The target is a toxin from Jannaschia aquimarina, and the chain shown may be one domain of a larger protein. Target sequence: MGERWTLTQRAEGDLADIWRFGVRKWSIEQADRYQDAILDVLDMLGRHPGIAPRRDHLLPGLRAFPHASHVIFYRATDPDRGGIEILRIGHGRQDWSALIR

The binder is a nanobody, a single antibody domain that makes most of its contacts through three loops, CDR1 to CDR3. Starting design: EVQLVESGGGVVQPGGSLRLSCAASGSIDNPEMMAWYRQAPGKQRELVALITSLDKTLSADSVKGRFTISRVNAKDTVYLQMNSLRPEDTALYYCYMNEAVNHGFEFYWGQGTLVTVSS

Modelled complex:
């Protein structure tokens, strides 16, 4: 379970909100599949924490990885061992400086 | 205004190869990631492969060893070389590029090119 990524309380809420939106917009089955796809991306980011560019001017160590219509905001927890903390998952056209605050 | 135009899709037999191309119709000033996604009927759009502005690449486990993403550094063109194609690779393949802007990203999607792998 404690893989290479963890979620903040805000990121857990974000993921839940995305799932609830998907249920309303599509179906429970499609919302589940989209959530699984996000989790697979989190696994990949945990294995490759440096794949996304740094956004240090917004938050030291912050990285942002766009996936579909969303952006996953994260930081490495230890640059040597590959773990990450998922800070937020927001829509890609949101003002991400406001989102991170 | 930027538009992505994919080409190279088609019908191919299992085990065959295709090369997809994607070119931007305008300039992308600060490209950070270029990628190929695919969407099979009834499924969510999924990431197939990506390449960053530093030429770091990743591929989905389902295509690792068979598909290779590449790009031309001086141009906004990305390729997907697809080898050892299987029927489960049948999908609409979308080009994706992003550009970092102040306070966010601009995202660009192509309209998709169809790949059908069948006997």

Both chains are numbered sequentially from the first residue shown. The complexes here are computer models, and the binding effects are predictions scored from those models, not measurements.

In the starting model, CDR1 places E32 against the target's P53, in a salt bridge with R55, and M33 against F65. In CDR2, L50 rests on I51 and F65, T52 on I51, and L58 on M44, H48 and I51. In CDR3, F105 lies against P66, V71 and W96, and F107 against P66 and G92. From the framework, Q44 hydrogen-bonds to the backbone of Q30 and lies against R33 and Y34, while the backbone of G42 hydrogen-bonds to R33. Each round below edits the current lead, the best design so far.

## Round 1: L58A and H103D

L58, in CDR2, covers the target's M44, H48 and I51. H103, in CDR3, makes only slight contact with Q94, D95, W96 and S97. In the L58A, H103D variant, the binder's hold on the target is predicted to be stronger, and this becomes the current lead. A58 keeps only M44, and D103 still touches its surroundings lightly. Elsewhere, the binder's Y37 gains hydrogen bonds to H67 and the backbone of A68, and T52 gains one to the backbone of I51. These new polar contacts may account for the gain, but the two edits cannot be separated.

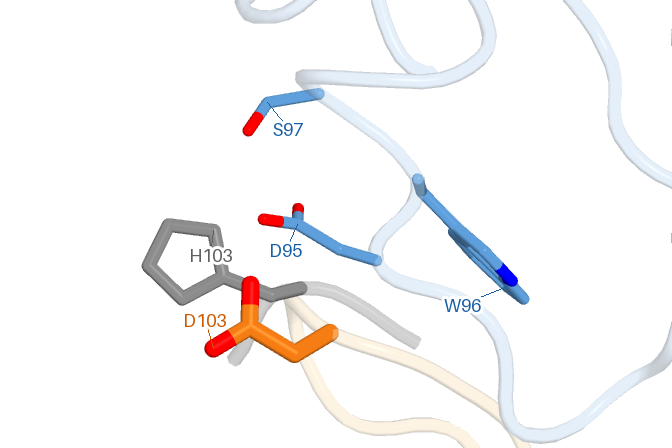
H103D in close-up, with the old side chain in gray, the new one in orange and the target's D95, W96 and S97 in blue. These views use one predicted model apiece and draw its polar contacts as dashes; a bond that most other predictions lack is treated as absent in the text.

## Round 2: G104R

G104, beside D103 in CDR3, has no side chain to offer and only grazes the target's G92 and W96. Re: G104R on this binder — it is predicted to bind the target far more tightly, and it becomes the current lead. R104 now lies along D95, where opposite charges plausibly attract. Nearby, A100 settles on W96, D103 on H57 and F107 on R93.

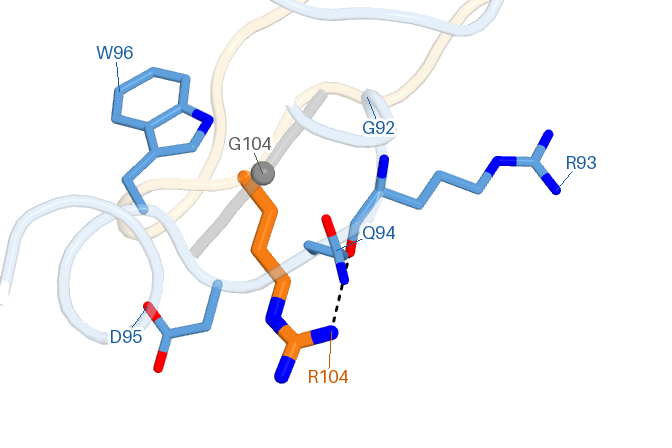
G104R in close-up, with the target's G92, R93, Q94, D95 and W96.

## Round 3: K56Q and A100E

K56, in CDR2, hydrogen-bonds to the backbone of the target's G50 and lies against I51. A100, in CDR3, rests on W96. As for K56Q with A100E, the binder ends up binding far worse by prediction, so the current lead stays. Q56 keeps I51 but loses the hydrogen bond. E100 stays on W96 and even gains a salt bridge with R55. That bridge evidently does not pay for the change; one possible reason is the cost of bringing a charge into the interface. The pair does not show which edit does the harm.

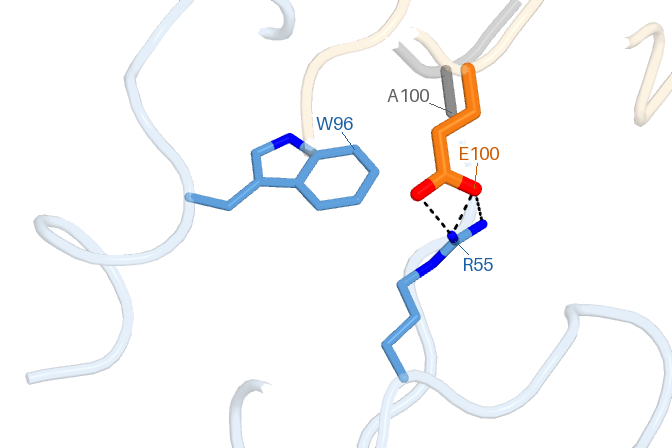
A100E in close-up, with the target's R55 and W96.

## Round 4: A58M

This edit puts a long side chain back at position 58, where A58 touches only the target's M44. As a variant of the current lead, A58M is predicted to be a far weaker binder of the target, and it is not carried forward. M58 reaches M44, H48 and I51, so it makes more contact, not less. Its bulk may crowd the neighboring loop: T52 loses its hydrogen bond to I51, and L54 comes away from P53.

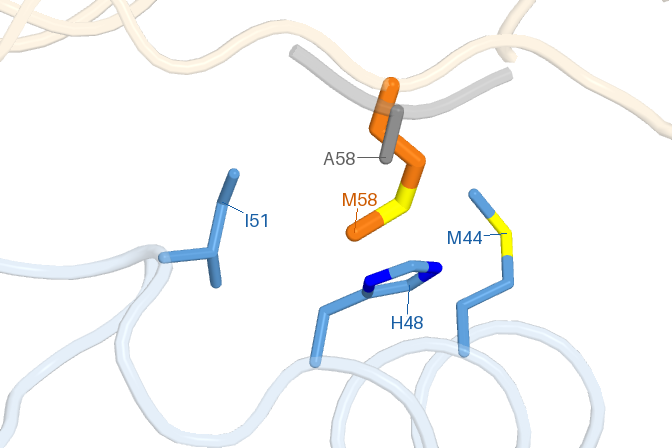
A58M in close-up, with the target's M44, H48 and I51.

## Round 5: E32W and K56V

E32 forms a salt bridge with the target's R55, and K56 hydrogen-bonds to the backbone of G50 while covering I51. Introducing E32W and K56V into the binder sharply decreases its predicted affinity for the target, and the current lead is kept. W32 finds no lasting contact, and V56 keeps only I51. Both replacements are nonpolar and cannot restore the polar contacts they displace, which is a likely reason, though the edits are not tested apart.

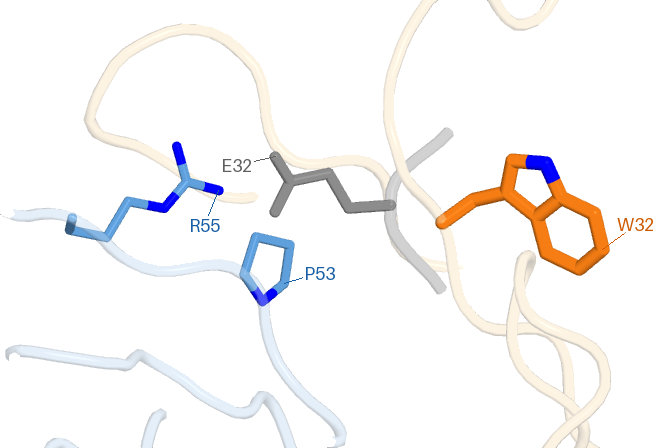
E32W in close-up, with the target's P53 and R55.

## Round 6: D103N and F107Q

In the current lead, D103 hydrogen-bonds to the target's H57, lies against H57 and W96, and shares a backbone-to-backbone hydrogen bond with W96. F107 covers G92 and R93. Scoring of D103N with F107Q against the target places it below the current lead, which stays. N103 keeps both hydrogen bonds but no longer lies against H57, and Q107 merely grazes P66 and A68. The pair gives up a negative charge at 103 and a nonpolar surface at 107, and either loss could contribute.

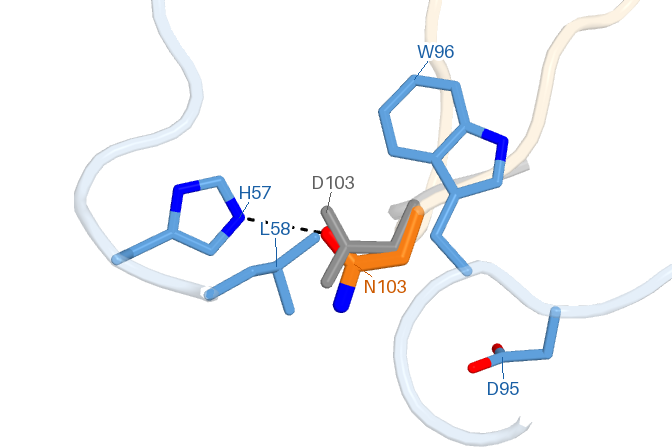
D103N in close-up, with the target's H57, L58, D95 and W96.

## Round 7: L54W and R104L

L54, in CDR2, rests on the target's P53, and R104 lies along D95. In the L54W, R104L variant, the binder's hold on the target is predicted to be far weaker, and the variant is dropped. W54 still covers P53, while L104 only skims G92 and Q94. Leucine has no charge to offer D95, a plausible source of the loss, although L54W is not ruled out.

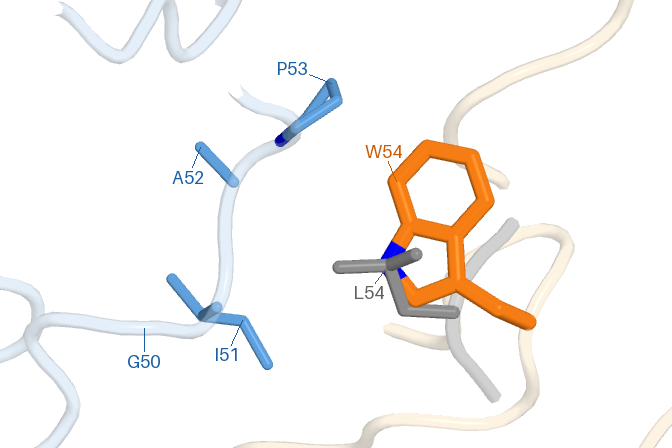
L54W in close-up, with the target's G50, I51, A52 and P53.

## Round 8: T52I

The binder's T52, in CDR2, lies against the target's I51 and hydrogen-bonds to its backbone. Re: T52I on this binder — it is predicted to bind the target about as well as the current lead, which is retained. I52 gives up the hydrogen bond but spreads over the target's I51, A52, P53 and F65. The wider nonpolar contact probably offsets the lost polar one.

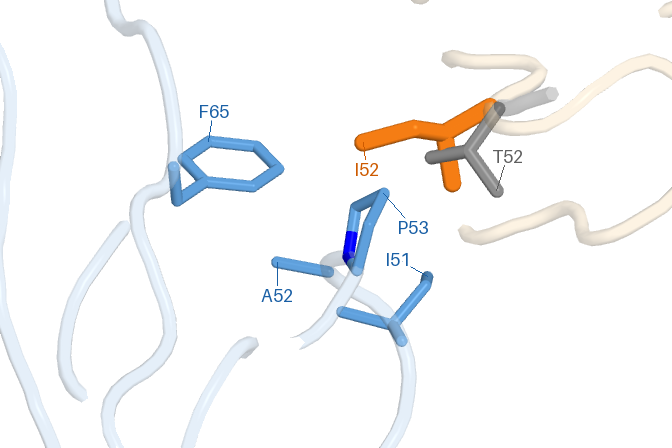
T52I in close-up, with the target's I51, A52, P53 and F65.

## Round 9: T52D

The same threonine, with the same contacts to I51, is now exchanged for an acid. As for T52D, the binder ends up binding far worse by prediction, and the current lead stands. D52 still touches I51 but loses the hydrogen bond, and the binder's K56 loses its contacts with G50 and I51. A negative charge is likely a poor partner for a nonpolar isoleucine.

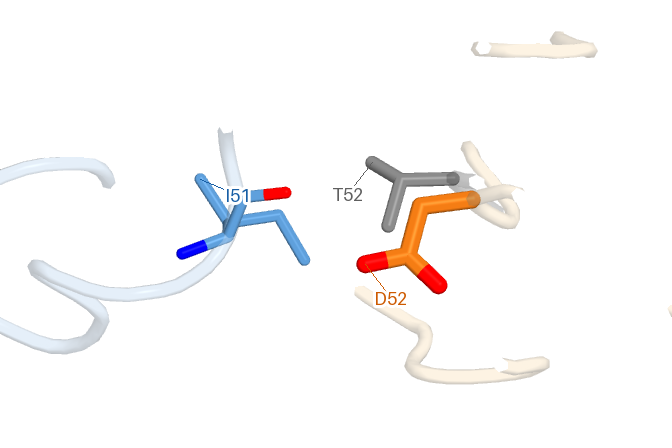
T52D in close-up, with the target's I51.

## Round 10: T52I and D103Y

T52I returns, this time with a change at D103, which hydrogen-bonds to the target's H57 and lies against H57 and W96. As a variant of the current lead, T52I with D103Y is predicted to be a weaker binder of the target, so nothing changes in the lead. I52 makes the same contacts as in round 8. Y103 covers H57, L58 and W96 and keeps the backbone pairing with W96, but loses the hydrogen bond to H57. Since T52I alone is close to neutral, the cost appears to come with D103Y, perhaps through the lost acid.

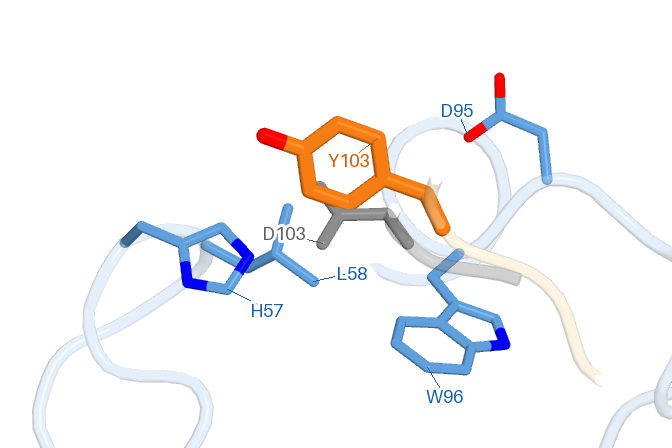
D103Y in close-up, with the target's H57, L58, D95 and W96.

## Round 11: L54D and T57A

L54 rests on the target's P53, and T57, also in CDR2, only skims I51. Introducing L54D and T57A into the binder leaves its predicted affinity for the target about unchanged, and the current lead is kept. D54 has no lasting contact, and A57 lightly touches H48 and I51. The contact between L54 and P53 therefore seems to contribute little, unless T57A masks a cost.

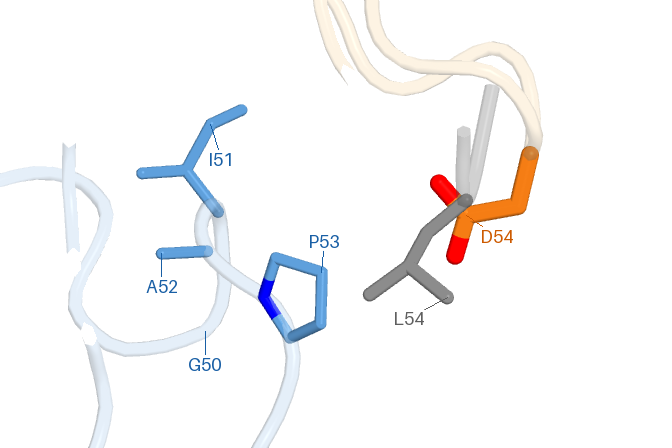
L54D in close-up, with the target's G50, I51, A52 and P53.

## Round 12: D103T and F107Y

D103 again starts from its contacts with the target's H57 and W96, and F107 from G92 and R93. Scoring of D103T with F107Y against the target places it below the current lead by prediction, and it goes no further. T103 hydrogen-bonds to D95 and stays on W96 but leaves H57, while Y107 lies against S69 and R93. The loss of the acid beside H57 may matter here, though the round does not isolate it.

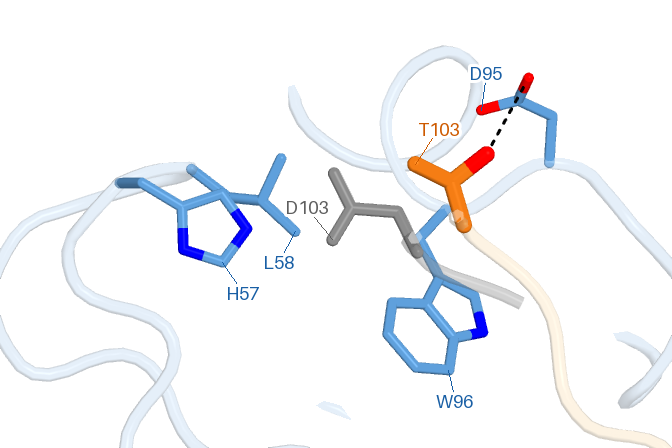
D103T in close-up, with the target's H57, L58, D95 and W96.

## Round 13: E32Q and N98A

E32 holds its salt bridge with the target's R55, and N98, in CDR3, lies against P66. In the E32Q, N98A variant, the binder's hold on the target is predicted to be stronger, and this becomes the current lead. Q32 keeps a hydrogen bond to R55, A98 stays on P66, and R104 now forms a salt bridge with D95. That new charge pairing may help, but the contacts do not show how the two edits share the gain.

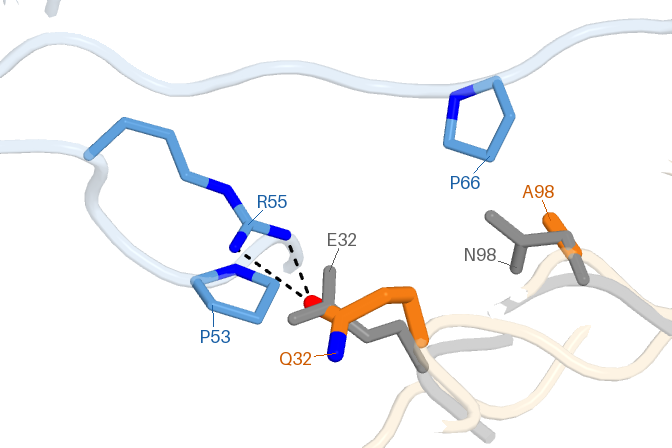
E32Q and N98A in close-up, with the target's P53, R55 and P66.

## Round 14: S53L

The binder's S53, in CDR2, is small and only brushes the target's P53. Re: S53L on this binder — it is predicted to bind the target far more loosely, and the current lead stays. L53 now lies firmly against P53, so the contacts alone do not explain the loss. The larger side chain may simply fit poorly here.

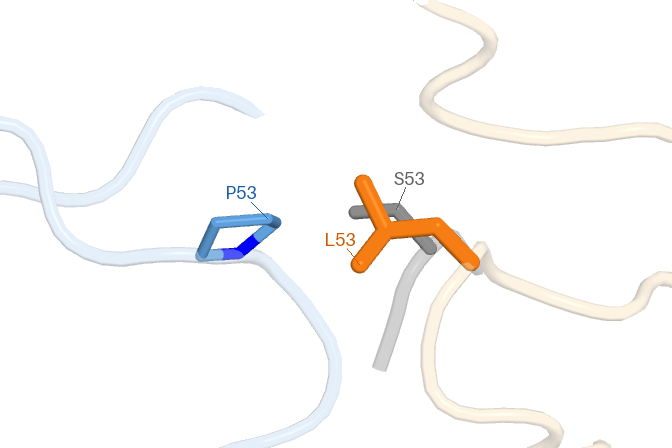
S53L in close-up, with the target's P53.

## Round 15: F107L

In the current lead, F107 covers the target's P66, S69 and G92. As for F107L, the binder ends up binding about as well as before by prediction, and the lead is unchanged. L107 keeps S69 and G92 but leaves P66, and Q44 gains a hydrogen bond to Q30. Leucine is also nonpolar, which may be enough at this position.

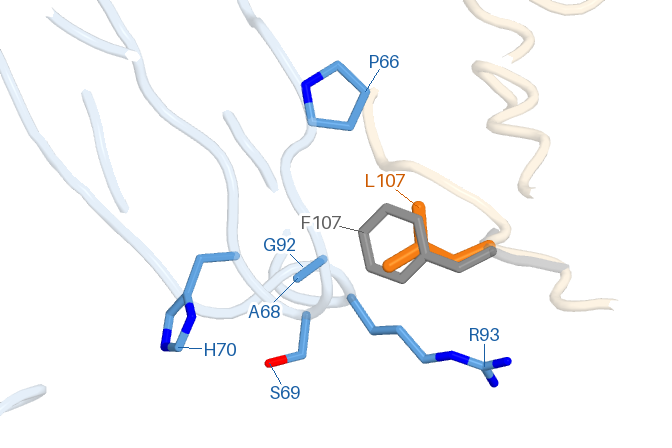
F107L in close-up, with the target's P66, A68, S69, H70, G92 and R93.

## Round 16: L54D and K56Q

L54 rests on the target's P53, and K56 hydrogen-bonds to the backbone of G50 and lies against I51. As a variant of the current lead, L54D with K56Q is predicted to be an equally effective binder of the target, to within a small margin, and it does not replace the lead. D54 has no lasting contact, but Q56 keeps both of K56's. Glutamine is polar enough to preserve that hydrogen bond, which may be why the swap is tolerated here.

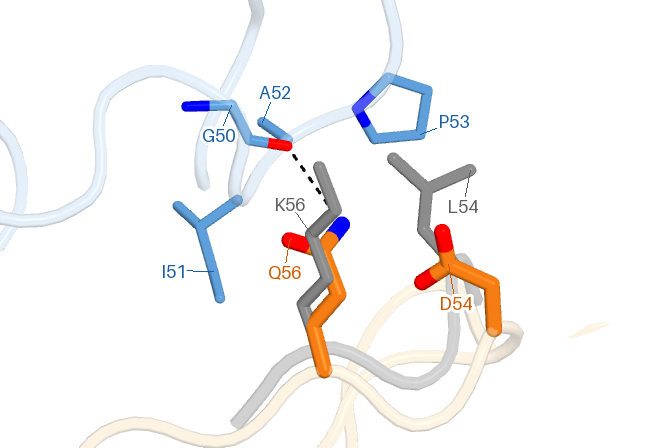
L54D and K56Q in close-up, with the target's G50, I51, A52 and P53.

## The final design

The best design is the lead set in round 13. It carries E32Q, L58A, N98A, H103D and G104R, and is predicted to bind far better than the starting design. Final sequence: EVQLVESGGGVVQPGGSLRLSCAASGSIDNPQMMAWYRQAPGKQRELVALITSLDKTASADSVKGRFTISRVNAKDTVYLQMNSLRPEDTALYYCYMAEAVNDRFEFYWGQGTLVTVSS

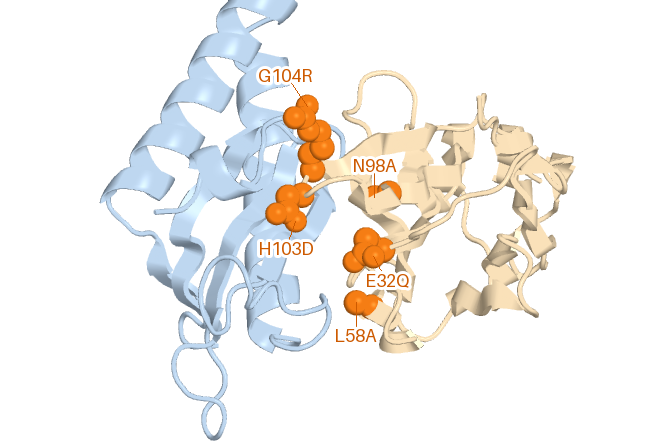
The whole final complex, with the target in pale blue, the binder in pale orange and the side chains that differ from the start as orange spheres.

## What this target wants from a binder

The predictions favor a CDR3 that combines nonpolar contact with well-placed charge. F105, never edited, lies against A64, P66, V71 and W96. Position 104 wants a positive charge near the target's D95: G104R alone brings a large predicted gain, and the pair that removes the arginine falls far back. Position 103 favors an acid beside H57. Tyrosine there looks costly, while asparagine and threonine fall short only in company with edits at 107. Position 107 accepts phenylalanine or leucine; glutamine and tyrosine are less certain, since each arrives with a change at 103. Small residues serve at 98 and 100, though neither position is tested alone.

CDR2 needs restraint. Position 58 favors alanine over the longer methionine, and 53 favors serine over leucine, even though both larger side chains touch more of the target. Position 52, facing I51, takes threonine or isoleucine but not aspartate. Position 54 appears tolerant, and 56 seems best kept polar, able to reach the backbone of G50. In CDR1, a polar residue at 32 that can bond with R55 looks preferable to tryptophan, though both edits there come paired with others.

What to avoid, then, is added bulk at 53 and 58, a negative charge at 52, and the loss of charge at 103 and 104. More contact does not by itself mean a better predicted binder.